Biochemist: The target is an archaeal 4-vinyl reductase 4VR domain-containing protein.

Target sequence: MFRRFLEAYIDVCNNVVTSSANSVLMFEAGEQAAMDLKTSKIEDIQGEFEKSGMKVAIEVEKKKVRFRIKGLPMRGKECTYCDLLRGFFGGIARKHLDPRYYCKKGAECVPEDEEECIFVAELIG

Starting nanobody, numbered sequentially along the chain: QVQLQESGGGLVEAGGSLRLSCLGSGLISSLFYMGWFRQAPGKEREFVASISISGGSTNYADSVKGRFTISRDNAKNTVYLQMSSLKPEDTAVYYCAGIDYDGNEVWGQGTQVTVSS

Structure prediction before any mutation:
Amino acid sequence: MFRRFLEAYIDVCNNVVTSSANSVLMFEAGEQAAMDLKTSKIEDIQGEFEKSGMKVAIEVEKKKVRFRIKGLPMRGKECTYCDLLRGFFGGIARKHLDPRYYCKKGAECVPEDEEECIFVAELIG
Amino acid sequence: QVQLQESGGGLVEAGGSLRLSCLGSGLISSLFYMGWFRQAPGKEREFVASISISGGSTNYADSVKGRFTISRDNAKNTVYLQMSSLKPEDTAVYYCAGIDYDGNEVWGQGTQVTVSS
Repeated sequence: MFRRFLEAYIDVCNNVVTSSANSVLMFEAGEQAAMDLKTSKIEDIQGEFEKSGMKVAIEVEKKKVRFRIKGLPMRGKECTYCDLLRGFFGGIARKHLDPRYYCKKGAECVPEDEEECIFVAELIG
Repeated sequence: QVQLQESGGGLVEAGGSLRLSCLGSGLISSLFYMGWFRQAPGKEREFVASISISGGSTNYADSVKGRFTISRDNAKNTVYLQMSSLKPEDTAVYYCAGIDYDGNEVWGQGTQVTVSS
């Protein structure tokens, strides 16, 4: 039910504004969700995603943070939620690790596992 | 192909105020991230402040909280850094930066701020 509602909202927005404008809006909504989520440490997001049947692995390196998500609802080969998640994971990295973290590039989704995508937050500068 | 141009730097006495501006040559609303960084001689570049595209979310380095305010005016294609209660340790070259849709970092050339005691 909730997934269908979110997908319908995304579809309406894509028809009302340009796709690039909607990408910016989705990204900022993801950032806001990261700020609003009550988390004490970066790993706290894992429990939140598991409530919705998704698994997130987090790998913290010196200049990168990798977020590997499994169970992400896909519409065929298209990642409907990736701009939201890019904003969200970048926001989580800034909130808990370093204000310079940013998910600069889109997610890399594995073709043979349509439910797995990797987001990378990198330090700016 | 947005290009960023800083202005408003200069010499100011400790306790004074200064406003930096960052003007884009293209729409800065096409940049996902906008922020200010600074680099003092012999030191690494450090984060100062950042602002979301809508202006609804800001972030500050601990060393400037309560003294500096970042804002943006998308209609004027400009991001601002209002600096108050300036200290000699705020002396640095200040850079404006953003991230475009392709993930490229966009940086200005920097503007010098010098705070005299």

Structural biologist: All structures and outcomes here are computed, and none has been checked by experiment.

Biochemist: The first round is Asp102Pro, in the nanobody's CDR3. Does predicted binding drop?

Structural biologist: No, it holds steady. Aspartate only grazes the target's Lys104, and proline grazes Lys104 and Lys105. Elsewhere, the binder's Ile53 gains a backbone hydrogen bond to target Glu28 and its Tyr101 settles against target Ser23, without a clear benefit. The starting design remains the parent, on which the next substitution is made.

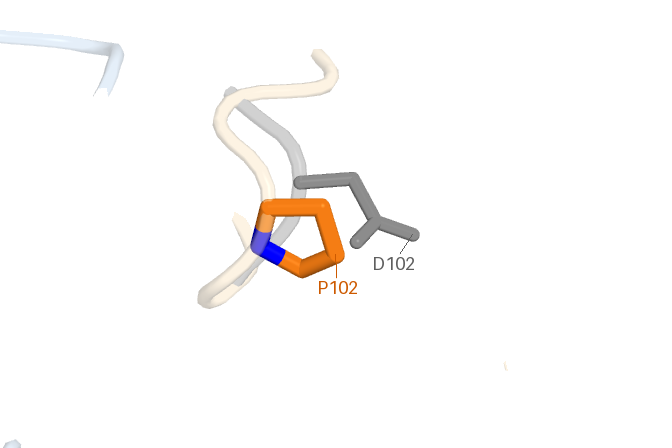
Asp102Pro, with no target residue near enough to draw; close-ups show the old side chain in gray, the new one in orange and target residues in blue. Dashes in these pictures mark polar contacts in a single prediction; the text goes by what most predictions agree on, which may be fewer bonds.

Biochemist: Is Ser54Ala, in CDR2, predicted to harm or help the complex?

Structural biologist: Neither; it is roughly neutral. Serine hydrogen-bonds to the target's Glu28 through both its backbone and its hydroxyl. Alanine keeps the backbone bond, so the hydroxyl seems dispensable in this pose. The parent is unchanged.

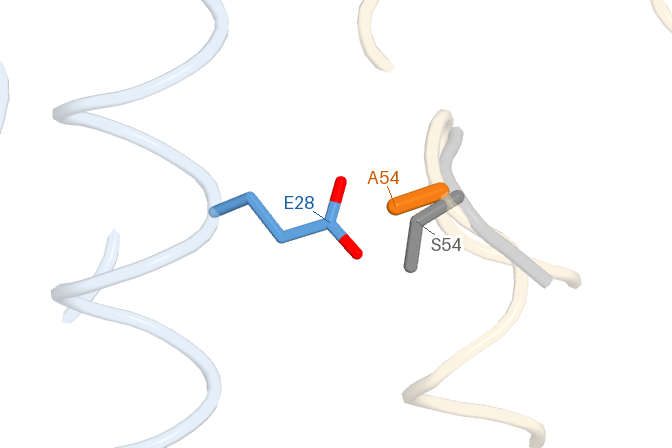
Ser54Ala beside the target's Glu28.

Biochemist: Does Gly103Leu, in CDR3, improve modelled binding?

Structural biologist: No, it makes it far worse. Glycine scarcely reaches the target's Lys104, yet with leucine the model cannot place the nanobody reliably. The loop may need glycine's backbone freedom or lack room for a side chain. Glycine stays.

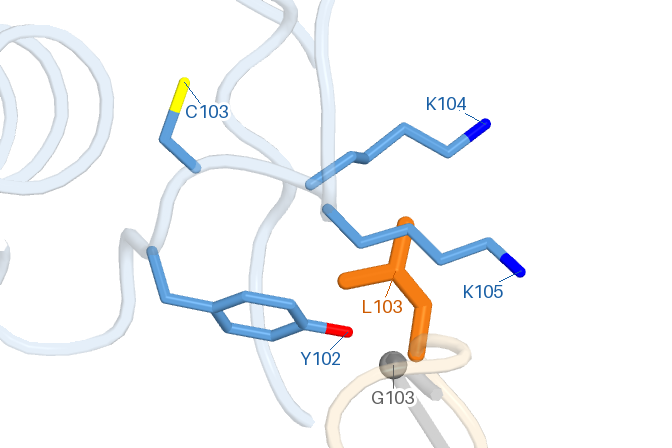
Gly103Leu with target Tyr102, Cys103, Lys104 and Lys105.

Biochemist: Take Phe32Tyr, in CDR1. Does predicted binding fall?

Structural biologist: No, it stays about level. Phenylalanine lies against the target's Val24, Phe27, Arg86 and Tyr102. Tyrosine loses Phe27 but adds a hydrogen bond to Arg86, and the bond from binder Ile53 to target Glu28 appears again. The gains and loss may cancel, and the substitution is not kept.

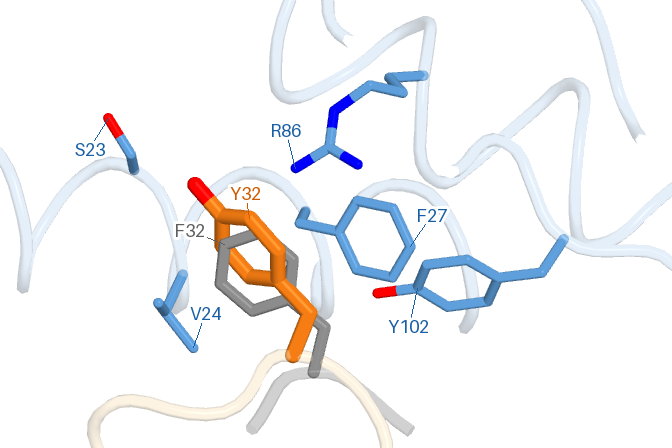
Phe32Tyr among target Ser23, Val24, Phe27, Arg86 and Tyr102.

Biochemist: Is Ser52Asn, in CDR2, harmful or helpful in the model?

Structural biologist: Neither, really. Serine hydrogen-bonds to the target's Glu28, while asparagine rests against Glu28 and bonds to Glu31 instead. The binder's Ile53 again bonds to Glu28. Trading one neutral hydrogen-bond donor for another seems to achieve little on this acidic stretch of helix, so the parent stands.

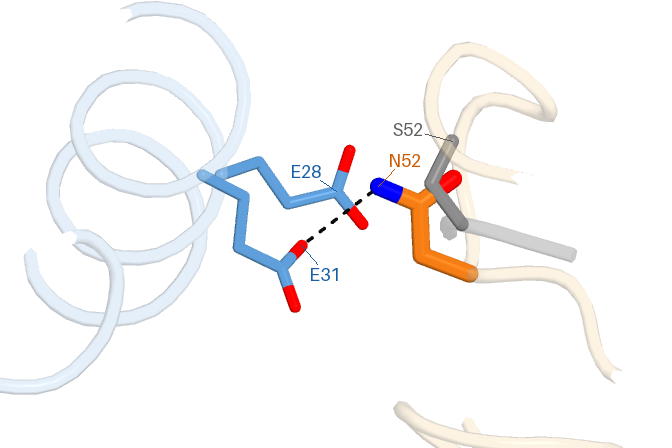
Ser52Asn with the target's Glu28 and Glu31.

Biochemist: Does Ser52Lys improve predicted binding?

Structural biologist: Yes. In place of serine's hydrogen bond, lysine forms salt bridges with the target's Glu28 and Glu31 and lies along Glu31. Those glutamates sit a helical turn apart, so a long, positive side chain can reach both, which probably explains the gain.

The pose also shifts. The binder's Phe32 leaves target Val24 and meets Glu28, Glu31 and Arg94, while its Tyr33 comes away from target Tyr102 and Ile124. This variant becomes the parent.

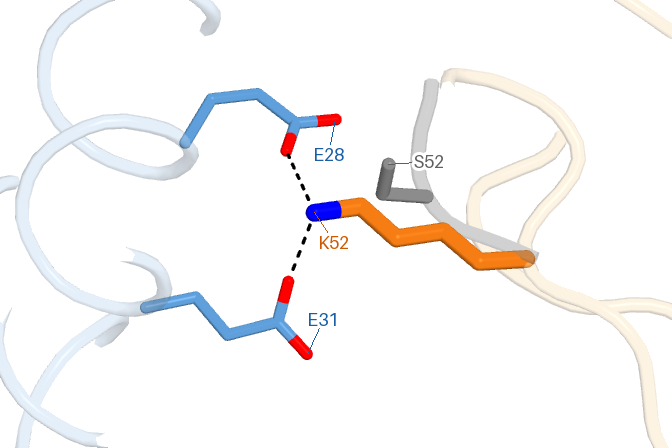
Ser52Lys with the target's Glu28 and Glu31.

Biochemist: Judge Glu105Tyr, in CDR3. Does computed binding drop?

Structural biologist: Yes, it drops. Glutamate sits against the target's Ile124 and hydrogen-bonds to the backbone of Gly125. Tyrosine keeps the Ile124 contact but loses the bond, and its ring finds no new partner. That lost polar contact is a plausible cause, and Glu105 stays.

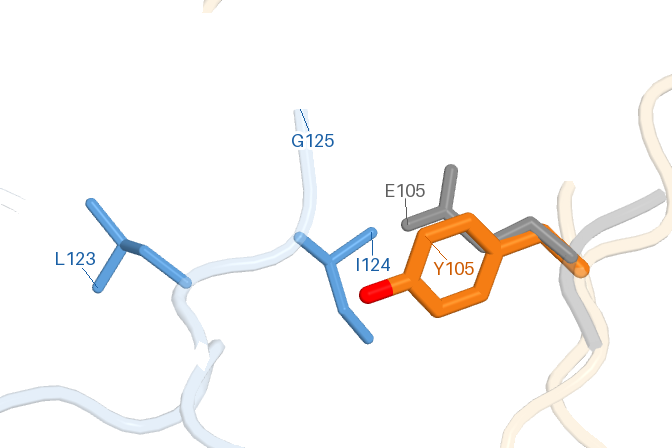
Glu105Tyr near target Leu123, Ile124 and Gly125.

Biochemist: Is Tyr101Asp, also in CDR3, expected to harm or help?

Structural biologist: It is very harmful. In the parent, this tyrosine lies across the target's Val24, Phe27 and Glu28 and hydrogen-bonds to Glu28, while its backbone bonds to target Arg86 and Tyr102. With aspartate, no dependable binding pose emerges. Aspartate presumably cannot cover that hydrophobic patch, and it would bring a negative charge near Glu28. We keep tyrosine.

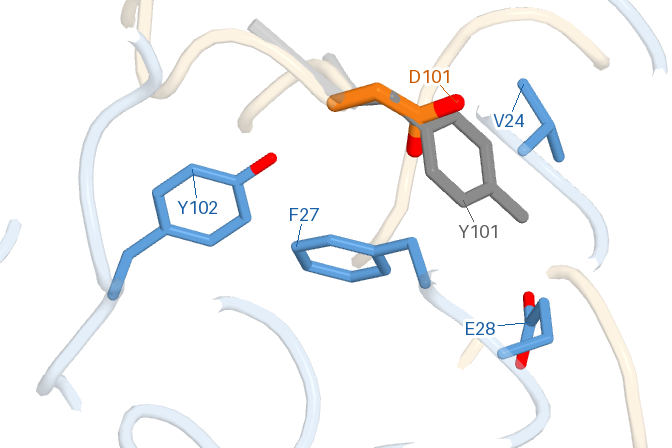
Tyr101Asp laid onto the parent's pose, with target Val24, Phe27, Glu28 and Tyr102.

Biochemist: Does Asp102Pro improve predicted binding when made on the Lys52 parent?

Structural biologist: Yes. Here aspartate has a salt bridge with the target's Lys105 and a backbone hydrogen bond to target Tyr102. Proline gives these up, but nestles against Lys105 and makes a backbone-to-backbone bond with it. The binder's Tyr33 switches its hydrogen bond from target Glu31 to Arg94, its framework Phe37 gains contact with target Ile124 and Gly125, and its Lys52 no longer lies along Glu31.

Proline may hold the loop in a shape that suits the shifted pose, which would explain why it made no difference when this position hardly reached the target. It joins Lys52 in the new parent.

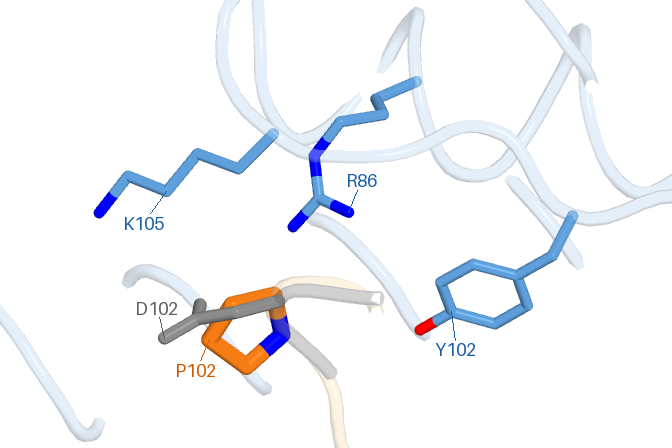
Asp102Pro with target Arg86, Tyr102 and Lys105.

Biochemist: With Tyr101Trp, does modelled binding drop?

Structural biologist: Yes, steeply. Tryptophan keeps the backbone bonds and the contacts with the target's Val24 and Phe27, and extends to Ser23, Asp83, Arg86 and Lys105. The binder's Tyr33 also regains its bond to target Glu31. However, tyrosine's packing and hydrogen bond with Glu28 are gone. Since aspartate also fares badly, the site seems to want tyrosine's particular combination of ring and hydroxyl. Touching more residues does not compensate, and Tyr101 stays.

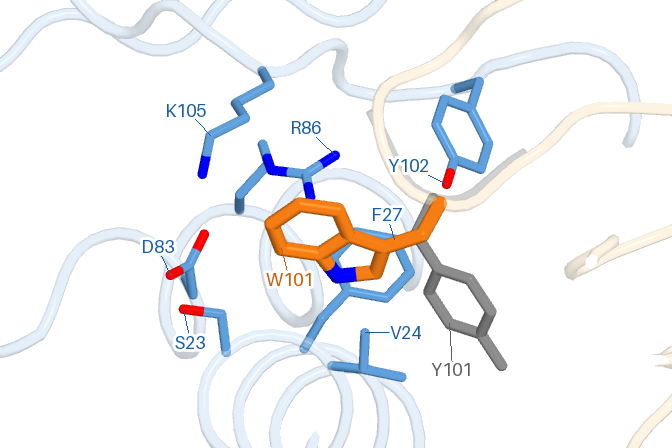
Tyr101Trp among target Ser23, Val24, Phe27, Asp83, Arg86, Tyr102 and Lys105.

Biochemist: Is Phe32Ala predicted to be harmful or helpful?

Structural biologist: Helpful. Phenylalanine now contacts the target's Phe27, Glu28, Glu31, Arg94 and Tyr102, and alanine retains only Tyr102. But the binder's neighbouring Tyr33 gains packing against target Glu31 and Tyr102, along with a hydrogen bond to Glu31.

My inference is that, after the pose shift, the ring sits in largely charged surroundings and hinders Tyr33, which suits them better. The neutral tyrosine swap at 32 belongs to the earlier pose and leaves the bulk in place. Ala32 goes into the parent.

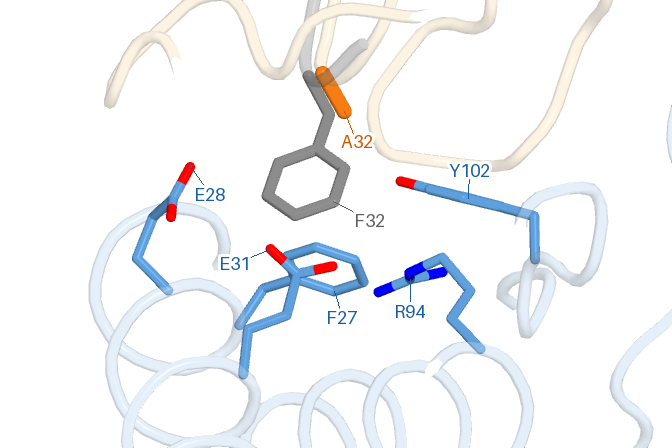
Phe32Ala with target Phe27, Glu28, Glu31, Arg94 and Tyr102.

Biochemist: Does Lys52Ser, a return to the original residue, improve predicted binding?

Structural biologist: No, it makes it much worse. The salt bridges to the target's Glu28 and Glu31 vanish, and serine finds no stable contact, not even its original bond to Glu28. The present arrangement appears to depend on lysine's reach and charge, so lysine stays.

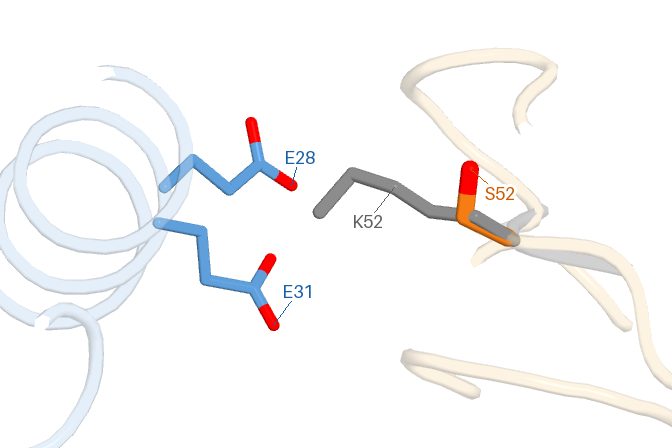
Lys52Ser with the target's Glu28 and Glu31.

Biochemist: Consider Gly103Asn. Does computed binding fall?

Structural biologist: Yes, sharply. Glycine only brushes the target's Tyr102 and Lys104, but asparagine leaves the model without a reliable pose. Asparagine is polar and often accommodates unusual backbone angles, so leucine's hydrophobicity is unlikely to be the whole problem here. The parent keeps glycine.

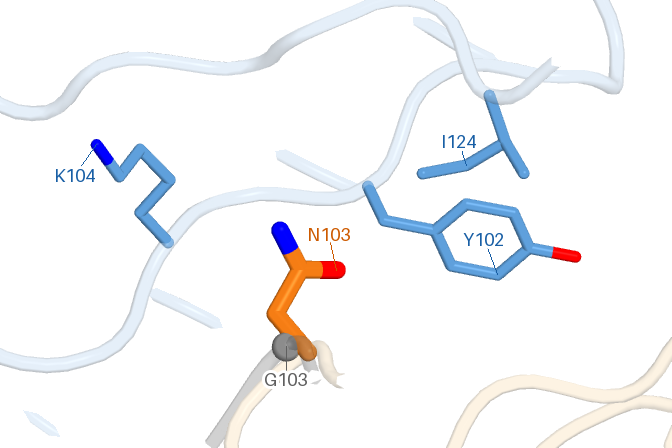
Gly103Asn near target Tyr102, Lys104 and Ile124.

Biochemist: Is Gly103Arg harmful or helpful to the predicted complex?

Structural biologist: Strongly harmful. Glycine's light contacts again give way to a complex the model cannot settle on. Arginine is bulky and would add positive charge near the target's Lys104, though charge cannot account for the uncharged replacements faring as they do. It is discarded.

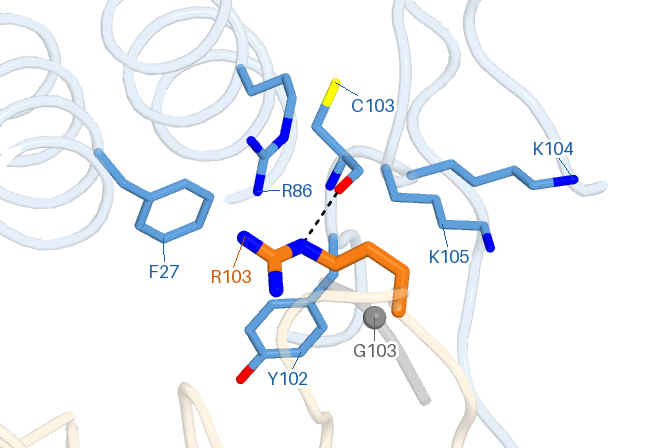
Gly103Arg with target Phe27, Arg86, Tyr102, Cys103, Lys104 and Lys105.

Biochemist: Does Gly103Pro improve modelled binding?

Structural biologist: No, it makes it far worse, and again there is no trustworthy pose. Glycine's faint contacts don't explain such sensitivity. Hydrophobic, polar, charged and rigid replacements all having this effect suggests a need for glycine's small size or backbone freedom, so it remains.

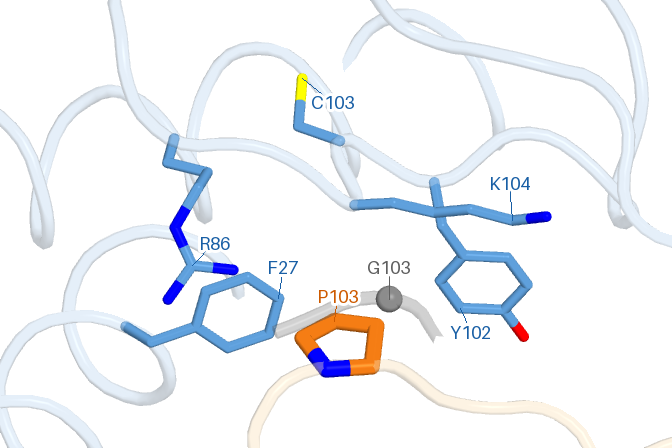
Gly103Pro with target Phe27, Arg86, Tyr102, Cys103 and Lys104.

Biochemist: Judge Pro102Tyr in the binder. Does predicted binding drop?

Structural biologist: Yes, a long way. Proline's packing and backbone bond with the target's Lys105 disappear, and tyrosine merely skims Ser20, Val24, Arg86 and Lys104. Next door, the binder's Tyr101 loses its backbone bond to target Tyr102. The binder's Lys52 regains packing on target Glu31, and its Glu105 forms a salt bridge with target Lys104, but these are not enough. The large ring probably unsettles the loop's backbone contacts, and proline stays.

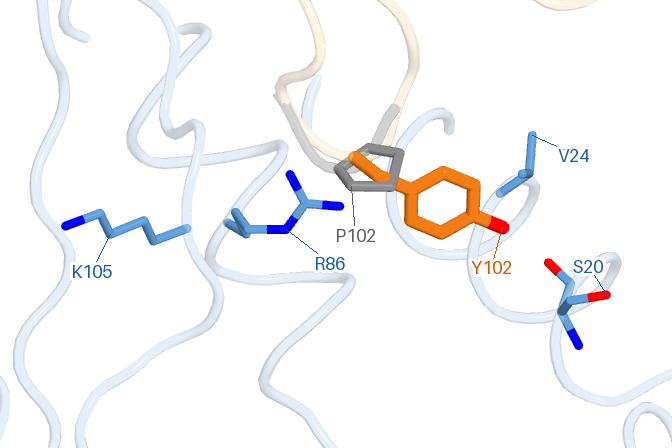
Pro102Tyr with target Ser20, Val24, Arg86 and Lys105.

Biochemist: Is Ile99Val, in CDR3, harmful or helpful in the prediction?

Structural biologist: Neither; it is about even. Both side chains rest against the target's Tyr102 and Ile124, so this hydrophobic spot seems to tolerate a slightly smaller branched residue. The parent keeps isoleucine.

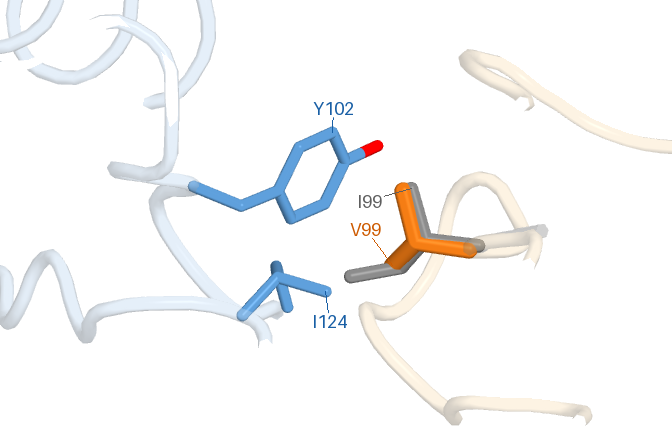
Ile99Val with the target's Tyr102 and Ile124.

Biochemist: Which design is best overall?

Structural biologist: The one carrying Ser52Lys, Asp102Pro and Phe32Ala. It is predicted to bind far better than the starting nanobody, and its interface is modelled with confidence.

Final sequence: QVQLQESGGGLVEAGGSLRLSCLGSGLISSLAYMGWFRQAPGKEREFVASIKISGGSTNYADSVKGRFTISRDNAKNTVYLQMSSLKPEDTAVYYCAGIDYPGNEVWGQGTQVTVSS

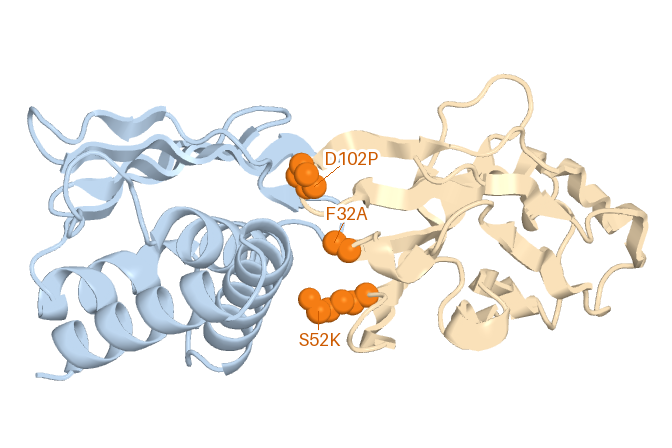
The final complex, with the target in pale blue, the binder in pale orange and the side chains that differ from the start as orange spheres.

Biochemist: What does this target want from a binder?

Structural biologist: The predictions favor a long, positive side chain at binder position 52, reaching the target's Glu28 and Glu31. They favor tyrosine at 101, covering target Val24 and Phe27 and bonding to Glu28, with its backbone bonded to target Arg86 and Tyr102. Once Lys52 is present, they favor proline at 102, against target Lys105. With both in place, they favor a small residue at 32, apparently letting the binder's Tyr33 engage target Glu31, Arg94 and Tyr102.

Position 103 appears to need glycine. Isoleucine or valine serves at 99, against target Tyr102 and Ile124, and glutamate is preferred to tyrosine at 105. The framework residues Phe37, Phe47 and Trp107 cover the target's loop residues Pro99, Arg100, Ile124 and Gly125, although no round tests their contribution.

The predictions argue against a short, neutral residue at 52 in the final pose, aspartate or tryptophan at 101, tyrosine at 102, and replacing Gly103. On this target, they favor well-matched charges and a well-fitted CDR3 backbone over bigger side chains.